Side-chain changes in a minibinder against ribosomal protein uS2

A phenylalanine in a loop of bacterial uS2, a protein of the small ribosomal subunit, lay among the helices and strands of the site examined here. An 82-residue helical minibinder was altered against this site in steps, each compared with the current lead, the best design up to then. All structures and binding effects were computed, not measured, and may be mistaken.

Target sequence: MSNSPTNMPMRDLLQAGAHFGHQTRFWNPKMNQYIFGARNKIHIINLEHTVKAFNEALTYVNGLAAKNNKVLFVGTKRAASGVIREQALRAGQPYVDHRWLGGMLTNWKTLRQSINRLKELEKQAEDGTFAKLTKREALERTRAMEKLERSLGGIKNMGGLPDAIFVVDVDHEAIAIKEAKNLGIPVIGIVDTNSNPDNVDYIIPANDDAIRAVTLYVTRMADAIIAGKEYAKTQAGGAAEAPAAEDVQTEEAAAPEADSAE

Starting binder: GFDKLVEFLRKRGLSEETIEMLRELVSAFEKYLESEDPEEAEEKIEKYIKKIVELYDALEEALSEEEIFEFFRMYFRFLAGR

In silico complex, binder last:
């Protein structure tokens, strides 16, 4: 089976039901260019646009990953949160899956203080500090740590602002998108027919409600990033080929296969 | 509409079995659109998805990727009343 990490087959989009938009009375007219029309008041999305848009977005994040750049995965809807967390972790990327807190990007300096507190609590939990506290004090710190982890766990190791964000359901995540645009951070977004494409740099017109569809989008985004990271790993090894005799003693045994099936 | 889809398939050597798959696909879509109960709609969409993938696979055995894109462009225009 031949799959390119930067190619979204139309078959997969059809299988996921990506072409079913929302009812026509709830549509955003700015999405008109991506719609074939309507049947029984439900818009039918032109997947030819979607395939092209997805391939551009996958190529873009693949290139970011090849430069060790970070893509923040954002999806806090119930249908998206699980797969966002799972796939971002698999791709080694930051994520927000619980709730977007206003200022997560635009007030990163202040947010970093909360991240530092989380890391401090984690250290105390591991180094025996909690055993020296009263039961009440230990419980309070455990609860504080759990609360911070829920909100910040996906970004605690991000280190700085991301180089792009990937958003499932642009209307649901409008605050995240506005913050990214204010900072000049590129936005890749799944935009359904009822959603506003403004401030989205890579508009992917597609269904944003079906779990099967969301799973497809997020998984393929992660795949493209993984392939980009594997390409960078291979090039770093190849860039050292002139001194290949000293081969890094790291386990350069087979870089994970970034071989795209073509 | 529908006659143009059938003509497209026949001109390219697709079987009458494939044309029947197209008829069943259109019927499944219409049943999905007529559903008013969320649970019934979910069942109908699953049947529709199975049929569109089956049709896609049958087309892939005989048609190029470009021809498959053209067919589905015609199909979705037909569904949308264009």
């Amino acid at each position: 089976m031949s799959n390119s990490p930067t190619n979204m087959p139309m078959r997969d989009l059809l299988q996921a039901g990506a072409h079913f938009g929302h009812q026509t009375r709830f549509w955003n007219p700015k999405m008109n260019q991506y719609i074939f029309g309507a049947r029984n008041k439900i818009h039918i999305i032109n997947l030819e646009h979607t395939v092209k848009a997805f391939n551009e977005a996958l190529t873009y994040v693949n290139g970011l990953a090849a430069k060790n750049n970070k893509v923040l995965f954002v999806g806090t809807k119930r249908a998206a949160s699980g797969v966002i967390r799972e796939q971002a972790l698999r791709a080694g990327q930051p994520y927000v899956d619980h709730r977007w807190l206003g200022g997560m990007l635009t007030n990163w300096k202040t947010l970093r203080q909360s991240i530092n507190r989380l890391k401090e609590l984690e250290k105390q939990a591991e180094d025996g500090t909690f055993a020296k506290l009263t039961k009440r004090e230990a419980l309070e710190r455990t609860r504080a740590m759990e609360k911070l982890e829920r909100s910040l766990g996906g970004i605690k190791n991000m280190g700085g602002l991301p180089d792009a964000i990937f958003v499932v359901d642009v209307d649901h995540e409008a605050i995240a998108i506005k913050e990214a645009k204010n900072l000049g951070i590129p936005v890749i977004g799944i935009v359904d027919t009822n959603s506003n494409p403004d401030n989205v740099d890579y508009i992917i017109p597609a269904n944003d409600d079906a779990i099967r569809a969301v799973t497809l989008y997020v998984t393929r985004m992660a795949d493209a990033i993984i392939a980009g990271k594997e390409y960078a790993k291979t090039q770093a090894g190849g860039a050292a080929e002139a001194p290949a005799a000293e081969d890094v003693q790291t386990e350069e045994a087979a870089a994970p296969e970034a071989d795209s099936a073509e | 509409g529908f006659d143009k889809l059938v003509e497209f398939l026949r001109k390219r050597g697709l079987s009458e079995e494939t044309i029947e798959m197209l008829r069943e696909l259109v019927s499944a879509f219409e049943k999905y659109l007529e559903s008013e109960d969320p649970e019934e709609a979910e069942e109908k969409i699953e049947k529709y998805i199975k049929k569109i993938v089956e049709l896609y696979d049958a087309l892939e055995e005989a048609l190029s990727e470009e021809e498959i894109f053209e067919f589905f462009r015609m199909y979705f225009r037909f569904l949308a009343g264009r």

That phenylalanine, the target's F20, met binder helices 2 and 3. Helix 3 also ran past the target's R11, L14 and Q15, while helix 4 covered its M10, F36 and I44.

The first step was F69I+R73K, and its predicted effect was negative. In helix 4, F69 had rested against the target's M10, E48 and V51, whereas isoleucine only grazed E48, and the binder's F72 lost M10 too. Lysine kept the arginine's salt bridge to target E48 and its contact with F36. Thinner nonpolar cover may have contributed, but the changes were not separated.

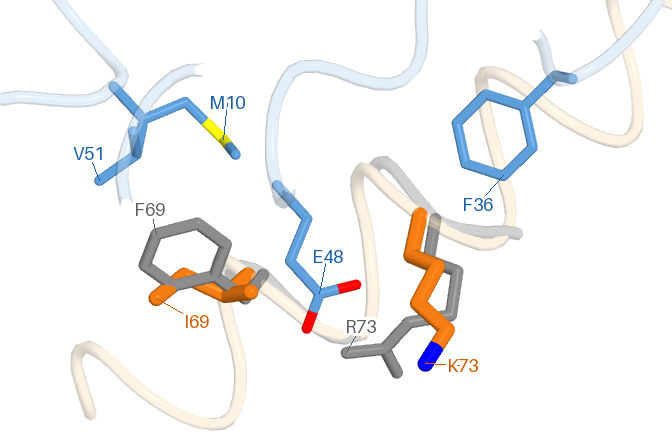
R73K and F69I beside target M10, F36, E48 and V51, with old side chains gray, new ones orange and target residues blue. Throughout, dashed lines are the polar contacts of just the one model drawn; some don't hold up in repeat predictions, and the text doesn't count them.

I45S+D57S, both in helix 3, was expected to hurt. Serine 45 gave up the isoleucine's contact with target F20, and serine 57 offered target R11 a hydrogen bond in place of a salt bridge. Either loss could have mattered.

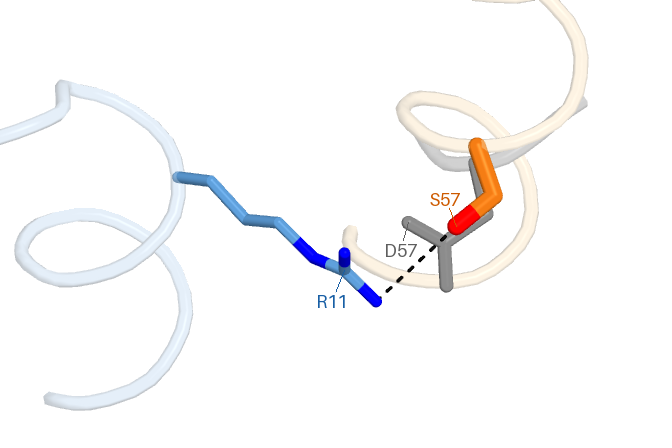
D57S next to target R11.

For E46V+R73S the predicted effect was negative. Valine could not keep the salt bridge to target R212, though the binder's E42 took it over. Serine 73 lost the bridge to target E48 and scarcely reached F36, making it the likelier cause.

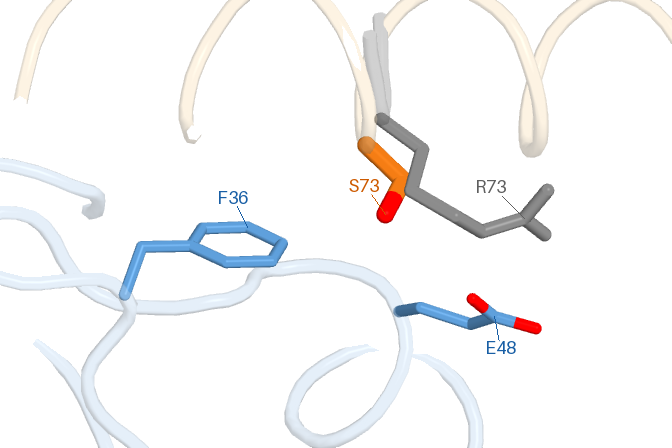
R73S with target F36 and E48.

F29V+E30A+Y48K+I52R was expected to hurt badly. The variant could not be placed reliably on the target, so its contacts were unknown. Previously F29 and Y48 had flanked target F20, E30 had paired with R39, and I52 had lain against L14. Shrinking side chains and adding charges around these nonpolar target residues plausibly undid the fit.

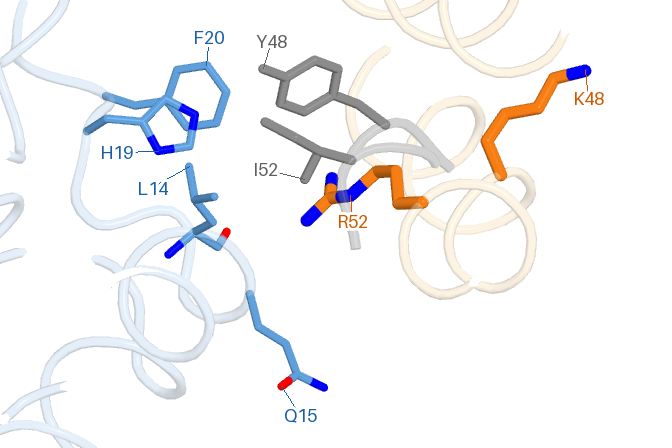
I52R and Y48K, laid onto the earlier design's pose, with target L14, Q15, H19 and F20.

Y32W+I45R had a positive predicted effect and replaced the starting design as the current lead. In helix 2, tyrosine had just brushed target I42, while the larger tryptophan settled against both I42 and F20. Arginine 45 traded the isoleucine's packing on F20 for glancing contacts with target A16, G17 and F20. The indole ring perhaps supplied the gain, though it was not tested alone.

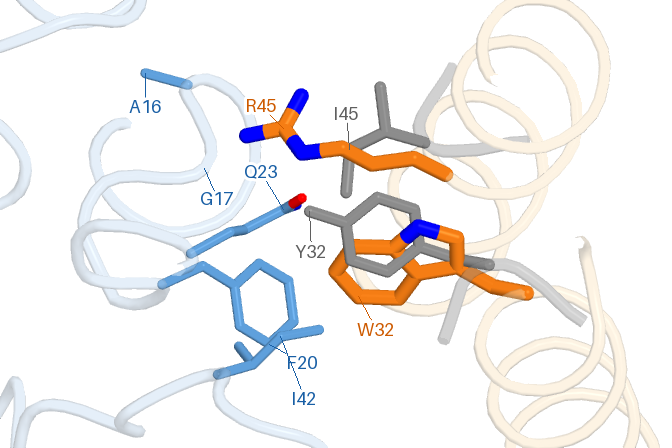
Y32W and I45R among target A16, G17, F20, Q23 and I42.

E65Q made no appreciable predicted difference and was not kept. The helix 4 glutamate had touched the target's M1, and glutamine found no lasting partner, suggesting that this contact was dispensable.

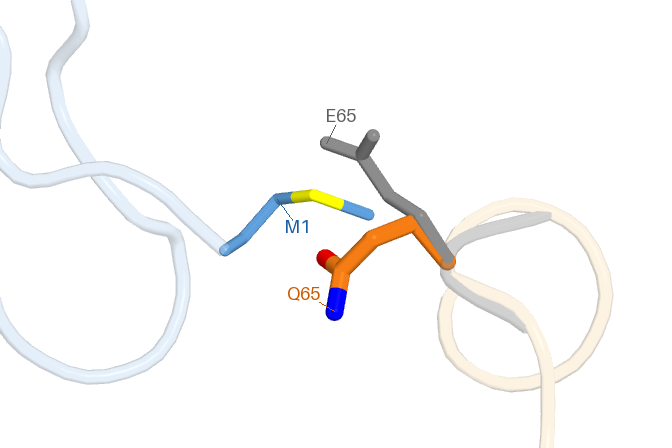
E65Q near target M1.

The single change I49L was expected to help, and it entered the current lead. This helix 3 side chain shifted from the target's Q15 to its G17 and F20. Leucine branches one carbon farther from the backbone than isoleucine, which apparently suited the loop and gave the aromatic ring another nonpolar neighbour.

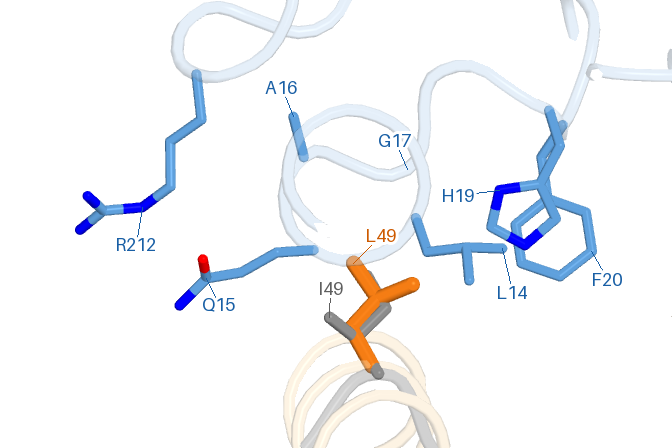
I49L with target L14, Q15, A16, G17, H19, F20 and R212.

With F2Y+R82Q the prediction hardly moved, and the current lead stood. Neither residue at position 2 engaged the target consistently. At the binder's C terminus, glutamine preserved the hydrogen bond to the backbone of target F36, a bond that needed no positive charge.

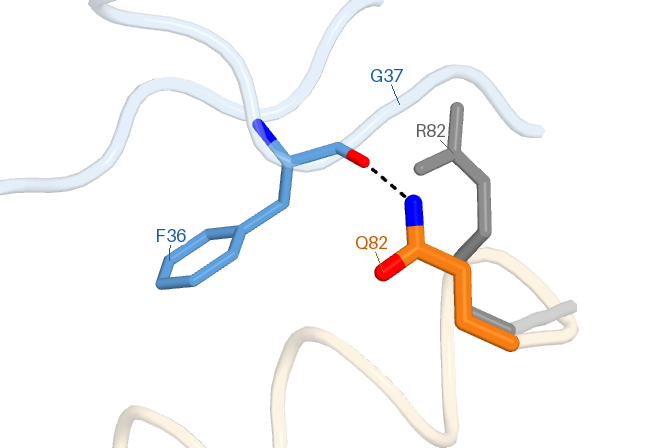
R82Q beside target F36 and G37.

The predicted effect of D57T+A80F was strongly negative. Threonine lost the salt bridge to target R11. In helix 4, alanine 80 had sat against target G37, and phenylalanine spread onto A38, R39 and I44 as well. Meanwhile the binder's F29 came away from target F20 and R39, and its F76 from L14. The bulky ring may have pried the surfaces apart, gaining local contacts at the expense of others.

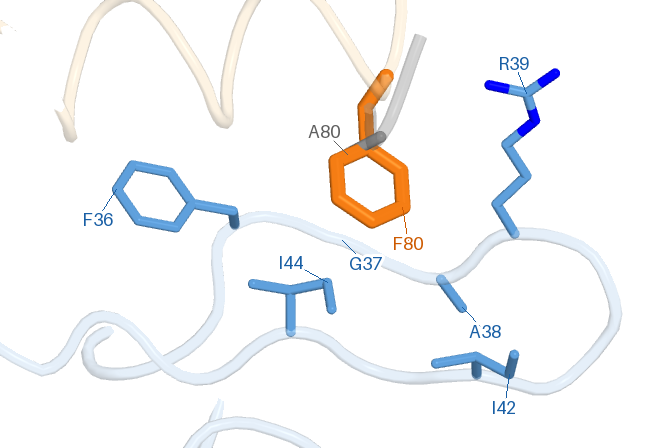
A80F against target F36, G37, A38, R39, I42 and I44.

L49Y+I52M was expected to hurt severely. Tyrosine still met target G17 and F20, and methionine still met L14, but the binder's W32 lost target I42. These contacts did little to explain so large an effect, although longer side chains might have crowded helix 3.

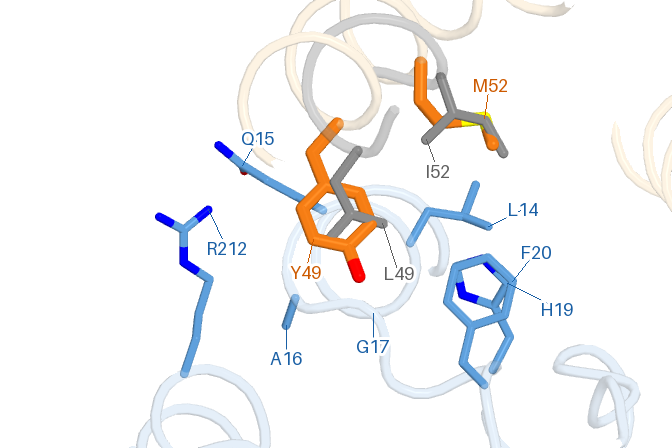
L49Y and I52M with target L14, Q15, A16, G17, H19, F20 and R212.

Next came L33I+Y48H+I52T+F69V, which was expected to help and became the current lead. Isoleucine 33 stayed on target R39 and restored a backbone hydrogen bond to N40 seen in the starting design. The other replacements were smaller but held the same target partners: H48 on F20, T52 on L14, and V69 on M10 and E48. Reduced bulk may have eased the fit, though no single change could be credited. The binder's F72 again lost target M10, so neither that loss nor a smaller residue 69 seemed sufficient to explain the first step.

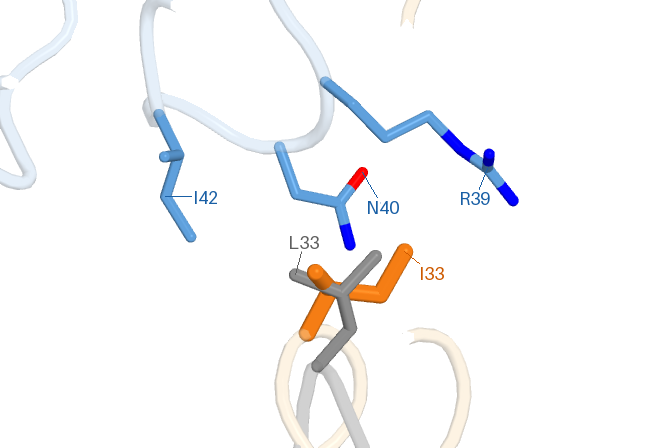
L33I beside target R39, N40 and I42.

F76H was predicted to be roughly neutral and was left out. Histidine retained target H19, F36 and I44 but no longer reached L14. The binder's L79 regained target I44, while its R82 lost the hydrogen bond to F36. A smaller, more polar ring seemed adequate here.

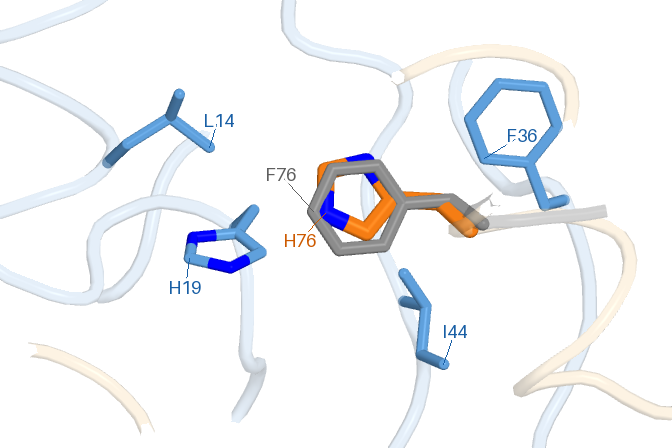
F76H among target L14, H19, F36 and I44.

D57G was expected neither to help nor to hurt, so the aspartate stayed. Glycine gave up the salt bridge to target R11, but the binder's E60, about one helical turn along, formed one instead. This hinted that the partners of position 57, at 45 and 80, had weighed more in the earlier paired steps, although no such replacement bridge had appeared there.

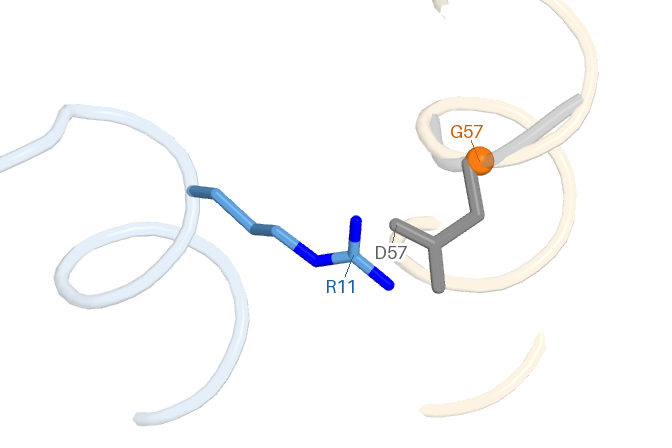
D57G next to target R11.

E46K+H48V+E60R+R82H left the prediction much as it was and was not adopted. Lysine abandoned the salt bridge to target R212, and arginine 60 brought a like charge near target R11. Valine 48 still contacted target F20, and histidine 82 still bonded to the F36 backbone. Unless opposing effects cancelled, these positions were tolerant.

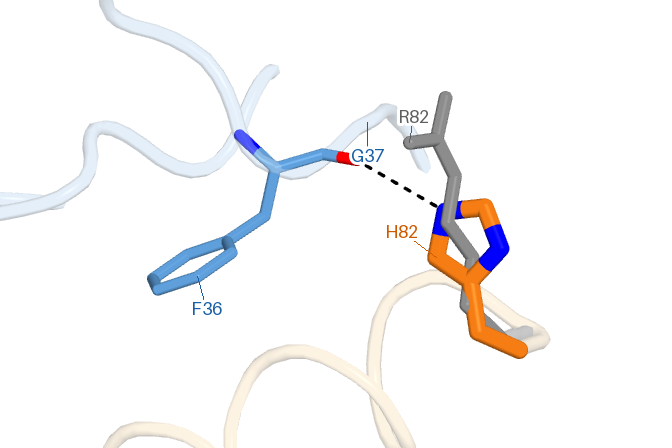
R82H beside target F36 and G37.

E30D+I33V had little predicted effect, leaving the current lead in place. The shorter aspartate fell almost out of reach of target R39, which paired with the binder's E34 instead. Valine kept target R39 and the N40 backbone bond and added I42. The binder's L79 and R82 lost their backbone-directed bonds to target R39 and F36, and R82 drew near the like-charged R39. Gains and losses may have balanced.

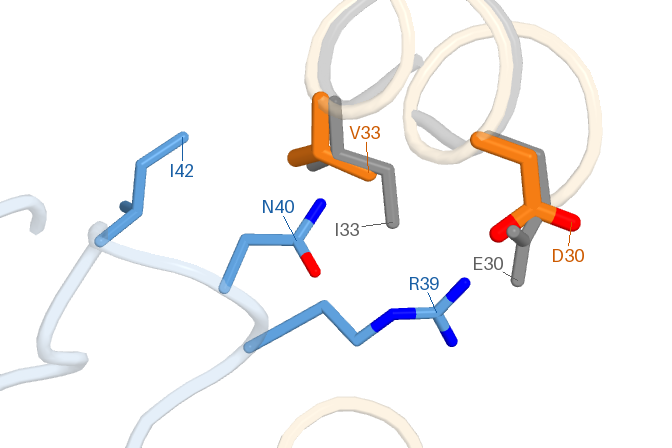
I33V and E30D with target R39, N40 and I42.

The best design overall carried Y32W+L33I+I45R+Y48H+I49L+I52T+F69V and was predicted to be far better than the start. In its confidently modelled interface, R45 also formed a hydrogen bond to the backbone of target G17.

Final binder: GFDKLVEFLRKRGLSEETIEMLRELVSAFEKWIESEDPEEAEEKREKHLKKTVELYDALEEALSEEEIVEFFRMYFRFLAGR

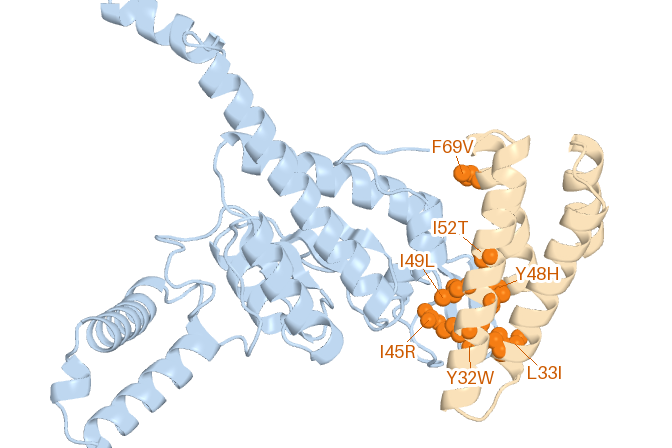
The whole final complex, with the target pale blue, the binder pale orange and side chains that differ from the start as orange spheres.

The predictions favored enclosing target F20 with aromatic residues at binder positions 29 and 32 and leucine at 49, the only improvement isolated by a single change. Position 48 accepted several uncharged side chains. Target L14 was served by Y56 and a compact residue at 52, and M10 by valine at 69. Along the target's strands, the favored arrangement had a ring at 76, alanine at 80 and arginine at 73, reaching both F36 and E48. Acidic partners for target R11 and R39 persisted, though neighbouring binder residues could supply them. The changes to avoid, all inferred from combined steps, were added bulk at 49 or 80, long side chains at 52, replacement of R73, and stripping nonpolar cover from target F20.